The starting design is a 125-residue nanobody (VHH) modelled against a putative quinol monooxygenase from Kiloniellaceae. All structures and binding effects here are computed, not measured.

Target sequence: MLWISAGIEVQDHAEIERARTELEKLVAATQHEPDCFKFEILQNIEKPQCFTLWECWADADALKAHFETTHTKAYLALGLTEVNYIERLESCAGGAMEQAA

Starting binder: QVQLVESGGGSVQAGGSLRLSCAASGSTDLILVYGWFRQAPGKEREGVAALIIVLGRTYYADSVKGRFTVSLDNAKNTVYLQMNSLKPEDTALYYCAAQDYVFTGVSNPNVYQYWGQGTQVTVSA

Co-folded model of the target and the binder:
Amino acid sequence: MLWISAGIEVQDHAEIERARTELEKLVAATQHEPDCFKFEILQNIEKPQCFTLWECWADADALKAHFETTHTKAYLALGLTEVNYIERLESCAGGAMEQAA
Amino acid sequence: QVQLVESGGGSVQAGGSLRLSCAASGSTDLILVYGWFRQAPGKEREGVAALIIVLGRTYYADSVKGRFTVSLDNAKNTVYLQMNSLKPEDTALYYCAAQDYVFTGVSNPNVYQYWGQGTQVTVSA
């Protein structure tokens, strides 16, 4: 499983409400992707222009497939947000226990 | 894992042209973005161009728009930077970068996962 923590930021302050609406649509559509195990978008309370994406995918191919979907491309084409950071993560417990069998 | 190897750097007179190449190897089918960066002595690394494969879009820094063109040869897993009408201000160490997560614009270097070691471009007056 591939876990992602990414920070995104709305570039134009006037677009924050629109970005929130479009991100909600992205979350809803992404739930239908077969290899998406988690896709949540959380707004920063103190910096409402900033959002955190919390994601879990079956593997790197599933993440690639997500970016190839019509709904993901449609969001990215709006140009509302830029990515500040991307962290690729694995479970501490899951990685250690896989070799016990 | 992805390895990136730049080539094509060198010295040229102002007004000249150079074509940089970046050969990608390894898990290249997962790459979604290629970027070109440059760093002049005493300056921070700056974005020059980006190719967003899945969107079919290219982005350029204002300082190079109309002079530089980024392209990809999928069969060779090689990205190119065609640099025309070169100026002394273009003198820098040029880096290729790649990423398997999509973002737009000429992004900051911190979001790129894979980097080449760089190729020097020197433009004399």

Numbering runs sequentially along each chain, not by an antibody scheme, and residues belong to the binder unless marked as the target's.

The binder's CDR1 and CDR2 loops lie against the target's helices, from A60 to A77. CDR3 spans helices and strands: Y101 sits among target I4, L63, F67 and I86 and hydrogen-bonds to target E55, while D100 forms a salt bridge with target R88. Each step mutates the best design so far, called the parent.

## Step 1

Problem: True or false: L32F in CDR1 and L55F in CDR2 change predicted binding very little?

Solution: False; predicted binding deteriorates sharply. In the parent, L32 rests against target K64 and F67, and L55 against target K73 and L76. The mutant cannot be placed reliably, so its contacts are unknown, though one or both rings may be too bulky here. The starting design remains the parent.

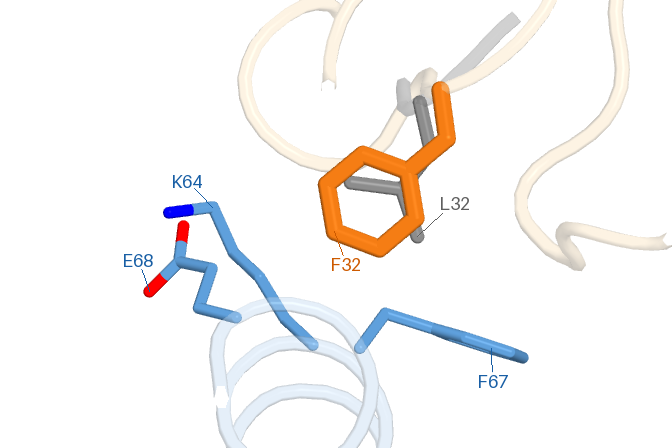
L32F beside target K64, F67 and E68, with the old side chain gray, the new one orange and target residues blue. These views use one predicted model apiece and draw its polar contacts as dashes; a bond that most other predictions lack is treated as absent in the text.

## Step 2

Problem: Do D29Q in CDR1 and V102W in CDR3 make the binder stickier?

Solution: No, it is predicted to be less sticky, and both are dropped. Q29 keeps a backbone hydrogen bond to target K64 and removes a negative charge near target D61. W102 reaches beyond valine's partners, target F67 and L76, to target L53 and Y75, but Q99 loses its hydrogen bond to target R88. Accommodating tryptophan may displace the loop.

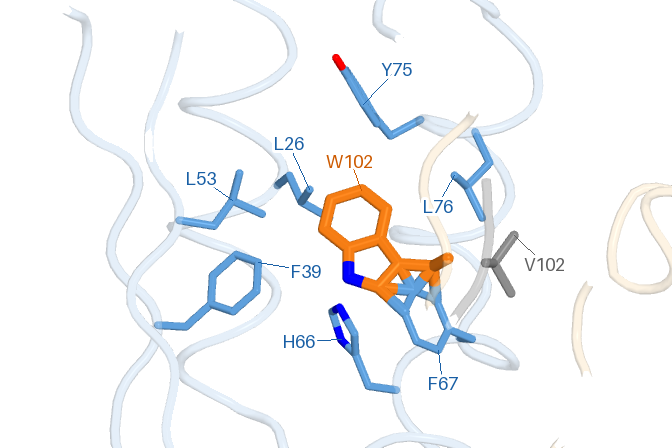
V102W with target residues including L53, F67, Y75 and L76.

## Step 3

Problem: Suppose L32Q enters CDR1 and Q113Y enters CDR3. What happens to binding?

Solution: Predicted binding increases, and this becomes the parent. Q32 keeps leucine's contact with target F67 but leaves target K64, which L30 now touches. Y113 still lies against target R88, without glutamine's hydrogen bond, and Q99 trades its own bond to that arginine for contact with target I86. Better packing may outweigh the lost hydrogen bonds, but neither mutation can be credited alone.

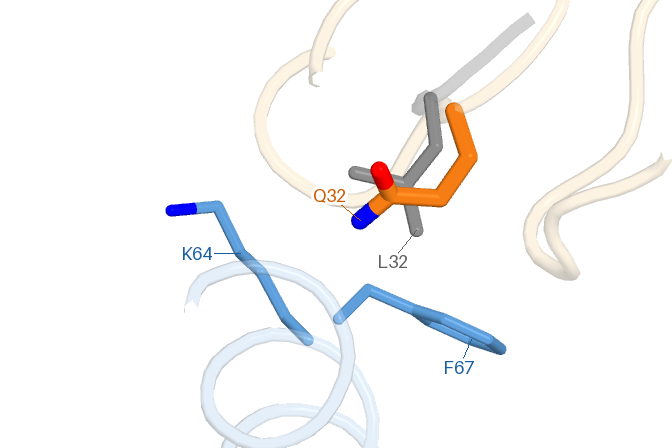
L32Q beside target K64 and F67.

## Step 4

Problem: Can you tell me if Q99S and V102A, both in CDR3, compromise binding?

Solution: They don't; they strengthen predicted binding, and both carry forward. S99 gives up contact with target I86, and A102 keeps target F67 while releasing target L76. Elsewhere, L55 gains target A77 and V111 gains target V83. The smaller side chains may let the rest of the binder settle closer.

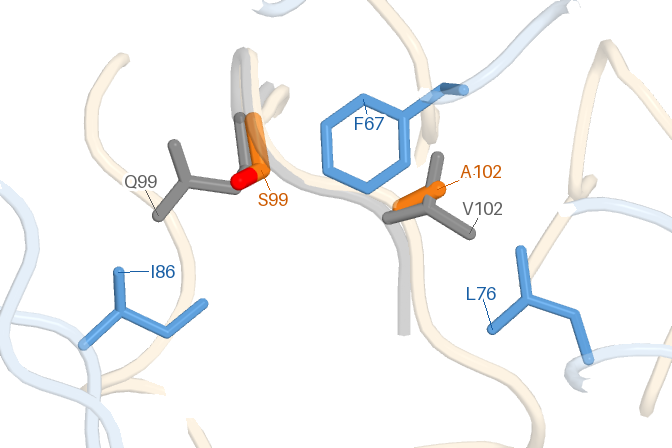
V102A and Q99S with target F67, L76 and I86.

## Step 5

Problem: True or false: compared with the parent, Y101E and S107N in CDR3 hardly alter modelled binding?

Solution: False; modelled binding deteriorates, so the parent stays. E101 retains target F67 and I86 but loses target I4, L63 and E55, including the hydrogen bond. A carboxylate probably suits this largely hydrophobic site poorly, especially near another acid. S107 only grazes target V83, and N107 finds no lasting partner.

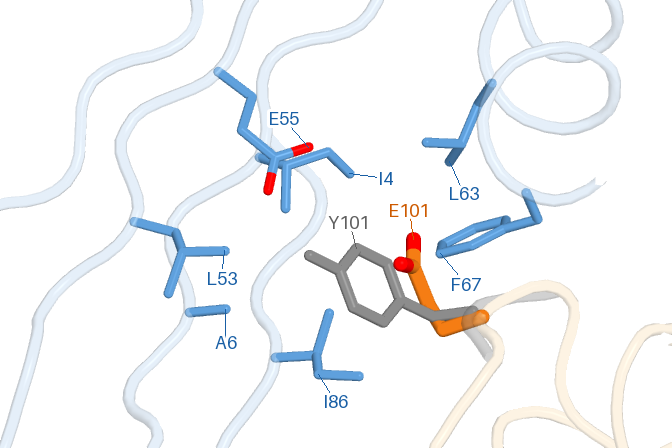
Y101E among target I4, E55, L63, F67 and I86.

## Step 6

Problem: Do Y101D and Y113I in CDR3 make the binder stickier to the target?

Solution: No, it is predicted to be about equally sticky, and neither is kept. D101 loses the same contacts as E101 but forms a salt bridge with target R88, while T104 gains a backbone-to-backbone hydrogen bond with target V83. These gains may offset the missing ring. I113 keeps tyrosine's contact with target R88 but not with target I86.

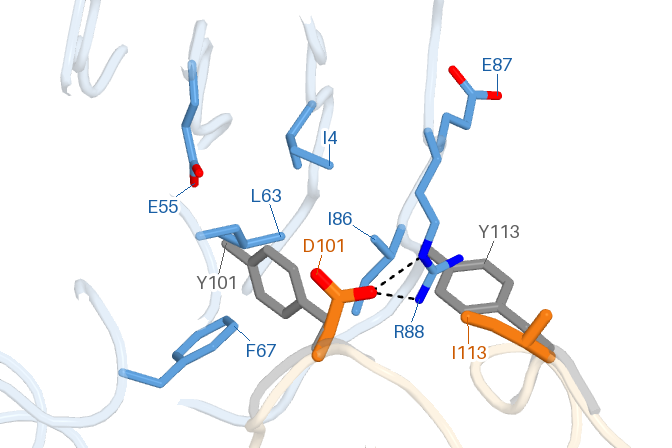
Y101D and Y113I with target E55, F67, I86 and R88.

## Step 7

Problem: What happens to binding with D29W in CDR1 and V111L in CDR3?

Solution: Computed binding stays put, as does the parent. W29 replaces a like-charge approach to target D61 with a hydrogen bond and leans on target K64. L111 covers the same strand as valine, at target V83, Y85 and I86. The contacts do not explain why no benefit follows.

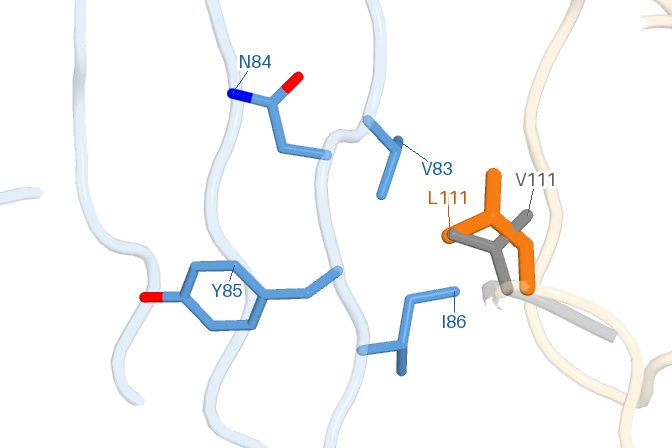
V111L beside target V83, N84, Y85 and I86.

## Step 8

Problem: Do D29W in CDR1 and D100Y in CDR3 compromise binding?

Solution: Yes, predicted binding is severely compromised, and both are discarded. No dependable bound arrangement emerges. Since D29W is tolerated in step 7, suspicion falls on D100Y, which replaces the acid paired with target R88 by a bulky, neutral ring.

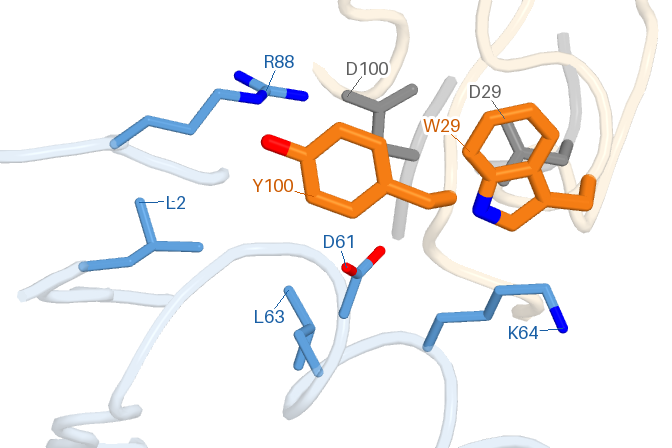
D100Y and D29W with target D61, L63, K64 and R88.

## Step 9

Problem: True or false: N108S and Y114F in CDR3 make little difference to predicted binding?

Solution: True, and the parent is retained. S108 loses asparagine's hydrogen bond to the backbone of target N84, but N110 forms one instead, perhaps compensating. F114 lacks the hydroxyl that bonds to target R88, suggesting that this bond is dispensable.

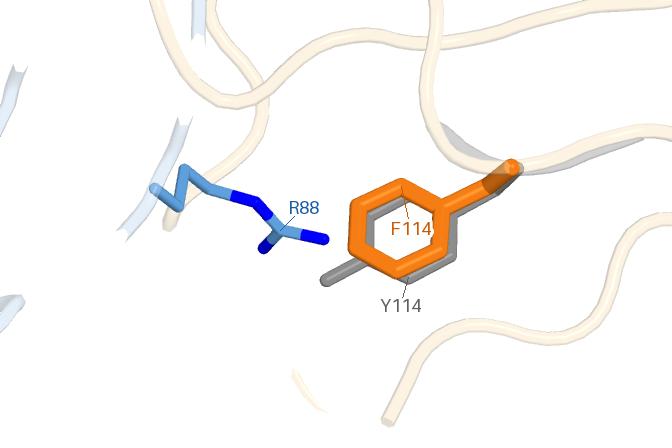
Y114F beside target R88.

## Step 10

Problem: Is the binder stickier with D100S and F103V in CDR3?

Solution: No, it is expected to be less sticky, and neither carries forward. S100 only brushes target R88, where aspartate makes a salt bridge. V103 still touches target V83, as phenylalanine does. The lost charge pair is the likelier cause, although the smaller hydrophobic side chain may contribute.

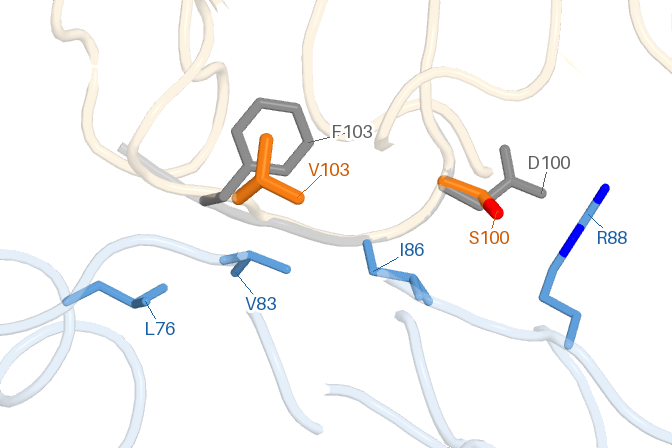
F103V and D100S with target L76, V83, I86 and R88.

## Step 11

Problem: If R57D goes into CDR2 and A102V into CDR3, what happens to binding?

Solution: Predicted binding decreases, leaving the parent in place. R57 lies against target A77 and hydrogen-bonds to its backbone; the short, acidic D57 does neither. V102 regains target L76 while L55 loses target A77, reversing part of step 4. Either mutation could loosen the fit along this helix.

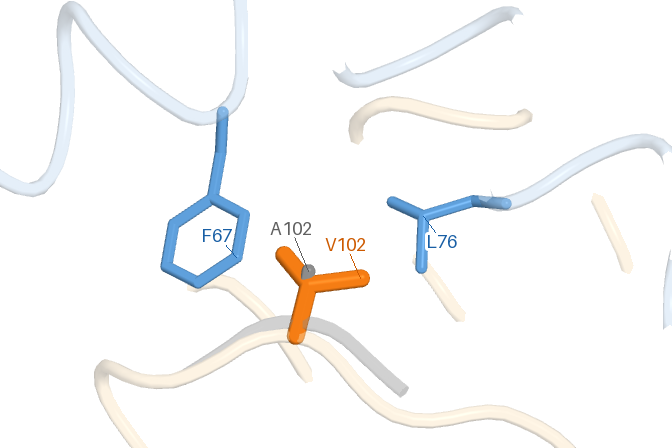
A102V beside target F67 and L76.

## Step 12

Problem: Can you tell me whether Y101N and F103A in CDR3 compromise binding?

Solution: Yes, modelled binding is compromised, and both are dropped. N101 holds only target F67 and I86, losing tyrosine's wider packing and its bond to target E55. A103 scarcely reaches target V83, which phenylalanine covers. Removing both rings probably leaves hydrophobic surface poorly filled.

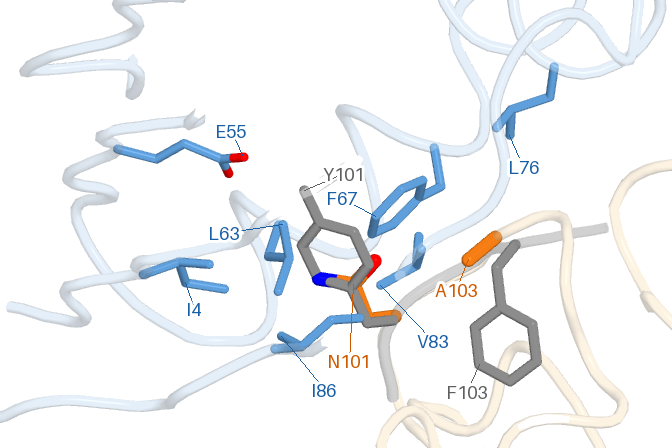
Y101N and F103A with target I4, E55, F67, V83 and I86.

## Step 13

Problem: True or false: R57I in CDR2 and Y101E in CDR3 leave predicted binding nearly unchanged?

Solution: False; predicted binding deteriorates, and the parent stands. E101 again loses target I4, E55 and L63. Isoleucine's side chain cannot donate arginine's hydrogen bond, and both I57 and L55 part from target A77. The cost may come from either site or both.

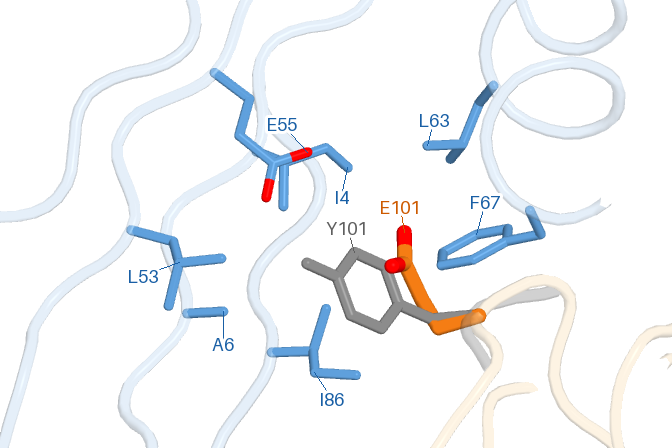
Y101E with target I4, A6, L53, E55, L63, F67 and I86.

## Step 14

Problem: Do D100E and Y113Q in CDR3 make this binder stickier?

Solution: Yes, it is predicted to be stickier and becomes the parent. E100 preserves the salt bridge with target R88, and the restored Q113 lies against that arginine, as tyrosine does. S107 gains a hydrogen bond to the backbone of target V83, while Y114 loses its bond to target R88. Glutamate's extra reach may let the loop sit better, though the two mutations are not tested separately.

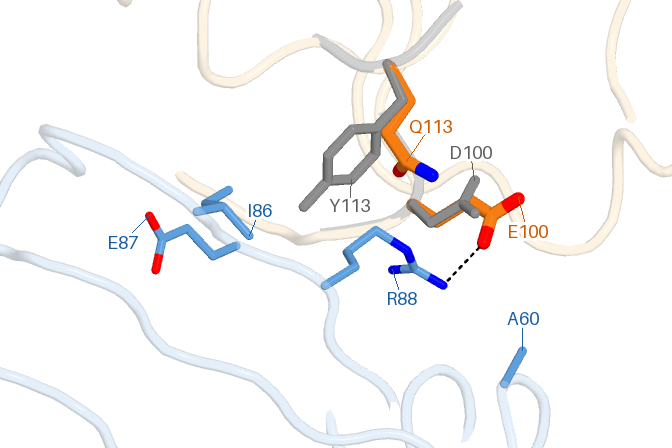
D100E and Y113Q with target A60, I86, E87 and R88.

## Step 15

Problem: How does binding respond to R57L in CDR2 and A102L in CDR3?

Solution: Predicted binding decreases greatly, and neither is kept. L57 loses arginine's hold on target A77. L102 touches target L76 as well as F67, but L55 loses target L76 and A77, and V54 loses target F67. The larger residue at 102 may crowd CDR2 away just as that loop loses its hydrogen bond.

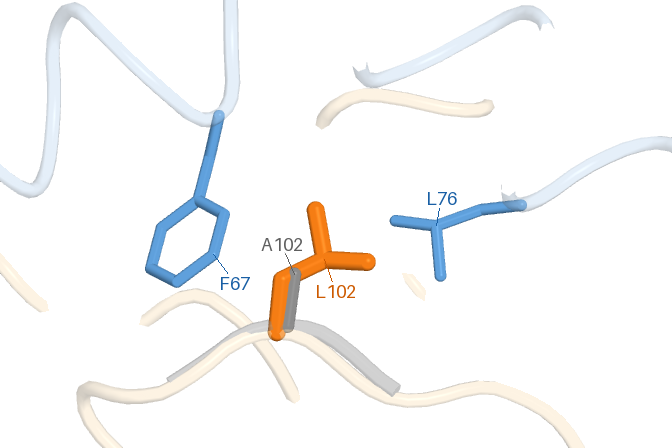
A102L beside target F67 and L76.

## Step 16

Problem: Is binding compromised by R57K in CDR2 and A102V in CDR3?

Solution: Yes, computed binding suffers, so the parent stays. K57 keeps the positive charge but not the contacts with target A77, suggesting that charge alone cannot hold them. V102 adds target L76, yet Q32 and V54 lose target F67, and L55 loses target A77. Either mutation could be responsible.

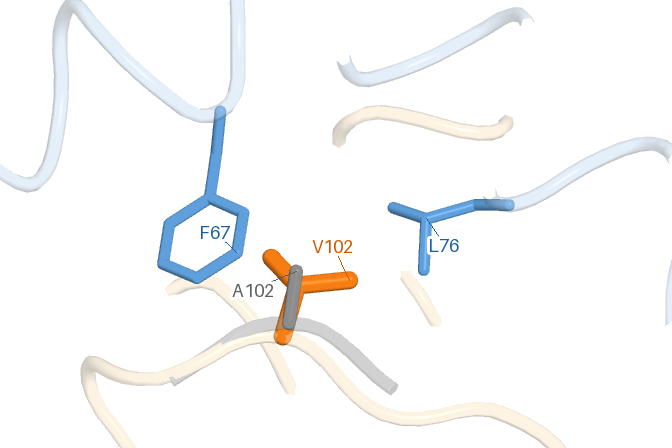
A102V with target F67 and L76.

## Step 17

Problem: True or false: D29G in CDR1 and L55F in CDR2 change modelled binding very little?

Solution: False; modelled binding deteriorates, and both are dropped. G29 removes the like charge near target D61 but may make its loop more flexible. F55 touches target K73, L76 and A77, just as leucine does, yet R57 loses target A77 and V54 loses target F67. The ring may displace its neighbours, which would also fit step 1.

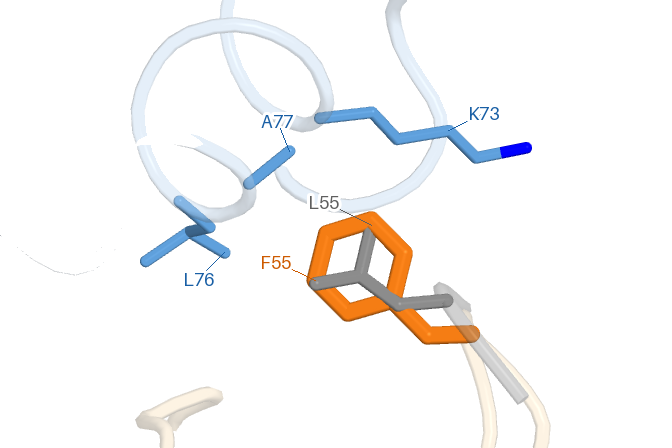
L55F beside target K73, L76 and A77.

## The final design

The best design comes from step 14. It carries L32Q, Q99S, D100E and V102A, and is predicted to bind far better than the start, with a confidently modelled interface.

Final binder: QVQLVESGGGSVQAGGSLRLSCAASGSTDLIQVYGWFRQAPGKEREGVAALIIVLGRTYYADSVKGRFTVSLDNAKNTVYLQMNSLKPEDTALYYCAASEYAFTGVSNPNVYQYWGQGTQVTVSA

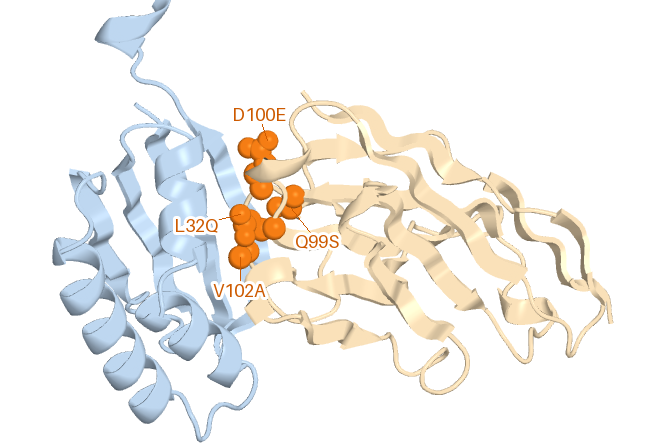
The whole final complex, with the target pale blue, the binder pale orange and side chains that differ from the start as orange spheres.

## What this target wants

The predictions favor an acid at binder position 100 to pair with target R88, with glutamate in the best design. They favor tyrosine at 101, whose ring fills the hydrophobic site between helix and strands while its hydroxyl bonds to target E55. Aspartate there breaks even, alongside Y113I and with a new salt bridge. Hydrophobic F103 and V111 cover the target strand around V83 and I86, while polar S107 and N108 bond to its backbone.

Along the helices, the favored combination is glutamine at 32, leucine at 55, arginine at 57 and a small alanine at 102. Position 99 can be small too, and removing the charge at 29 brings no predicted gain in the pairs tried.

The predictions argue against a neutral residue at 100, glutamate or asparagine at 101, phenylalanine at 55, and replacing R57 while enlarging 102. Because the mutations come in pairs, each single-position preference is an inference. Overall, they favor side chains that let neighbouring loops stay seated over bulk that adds contacts at just one spot.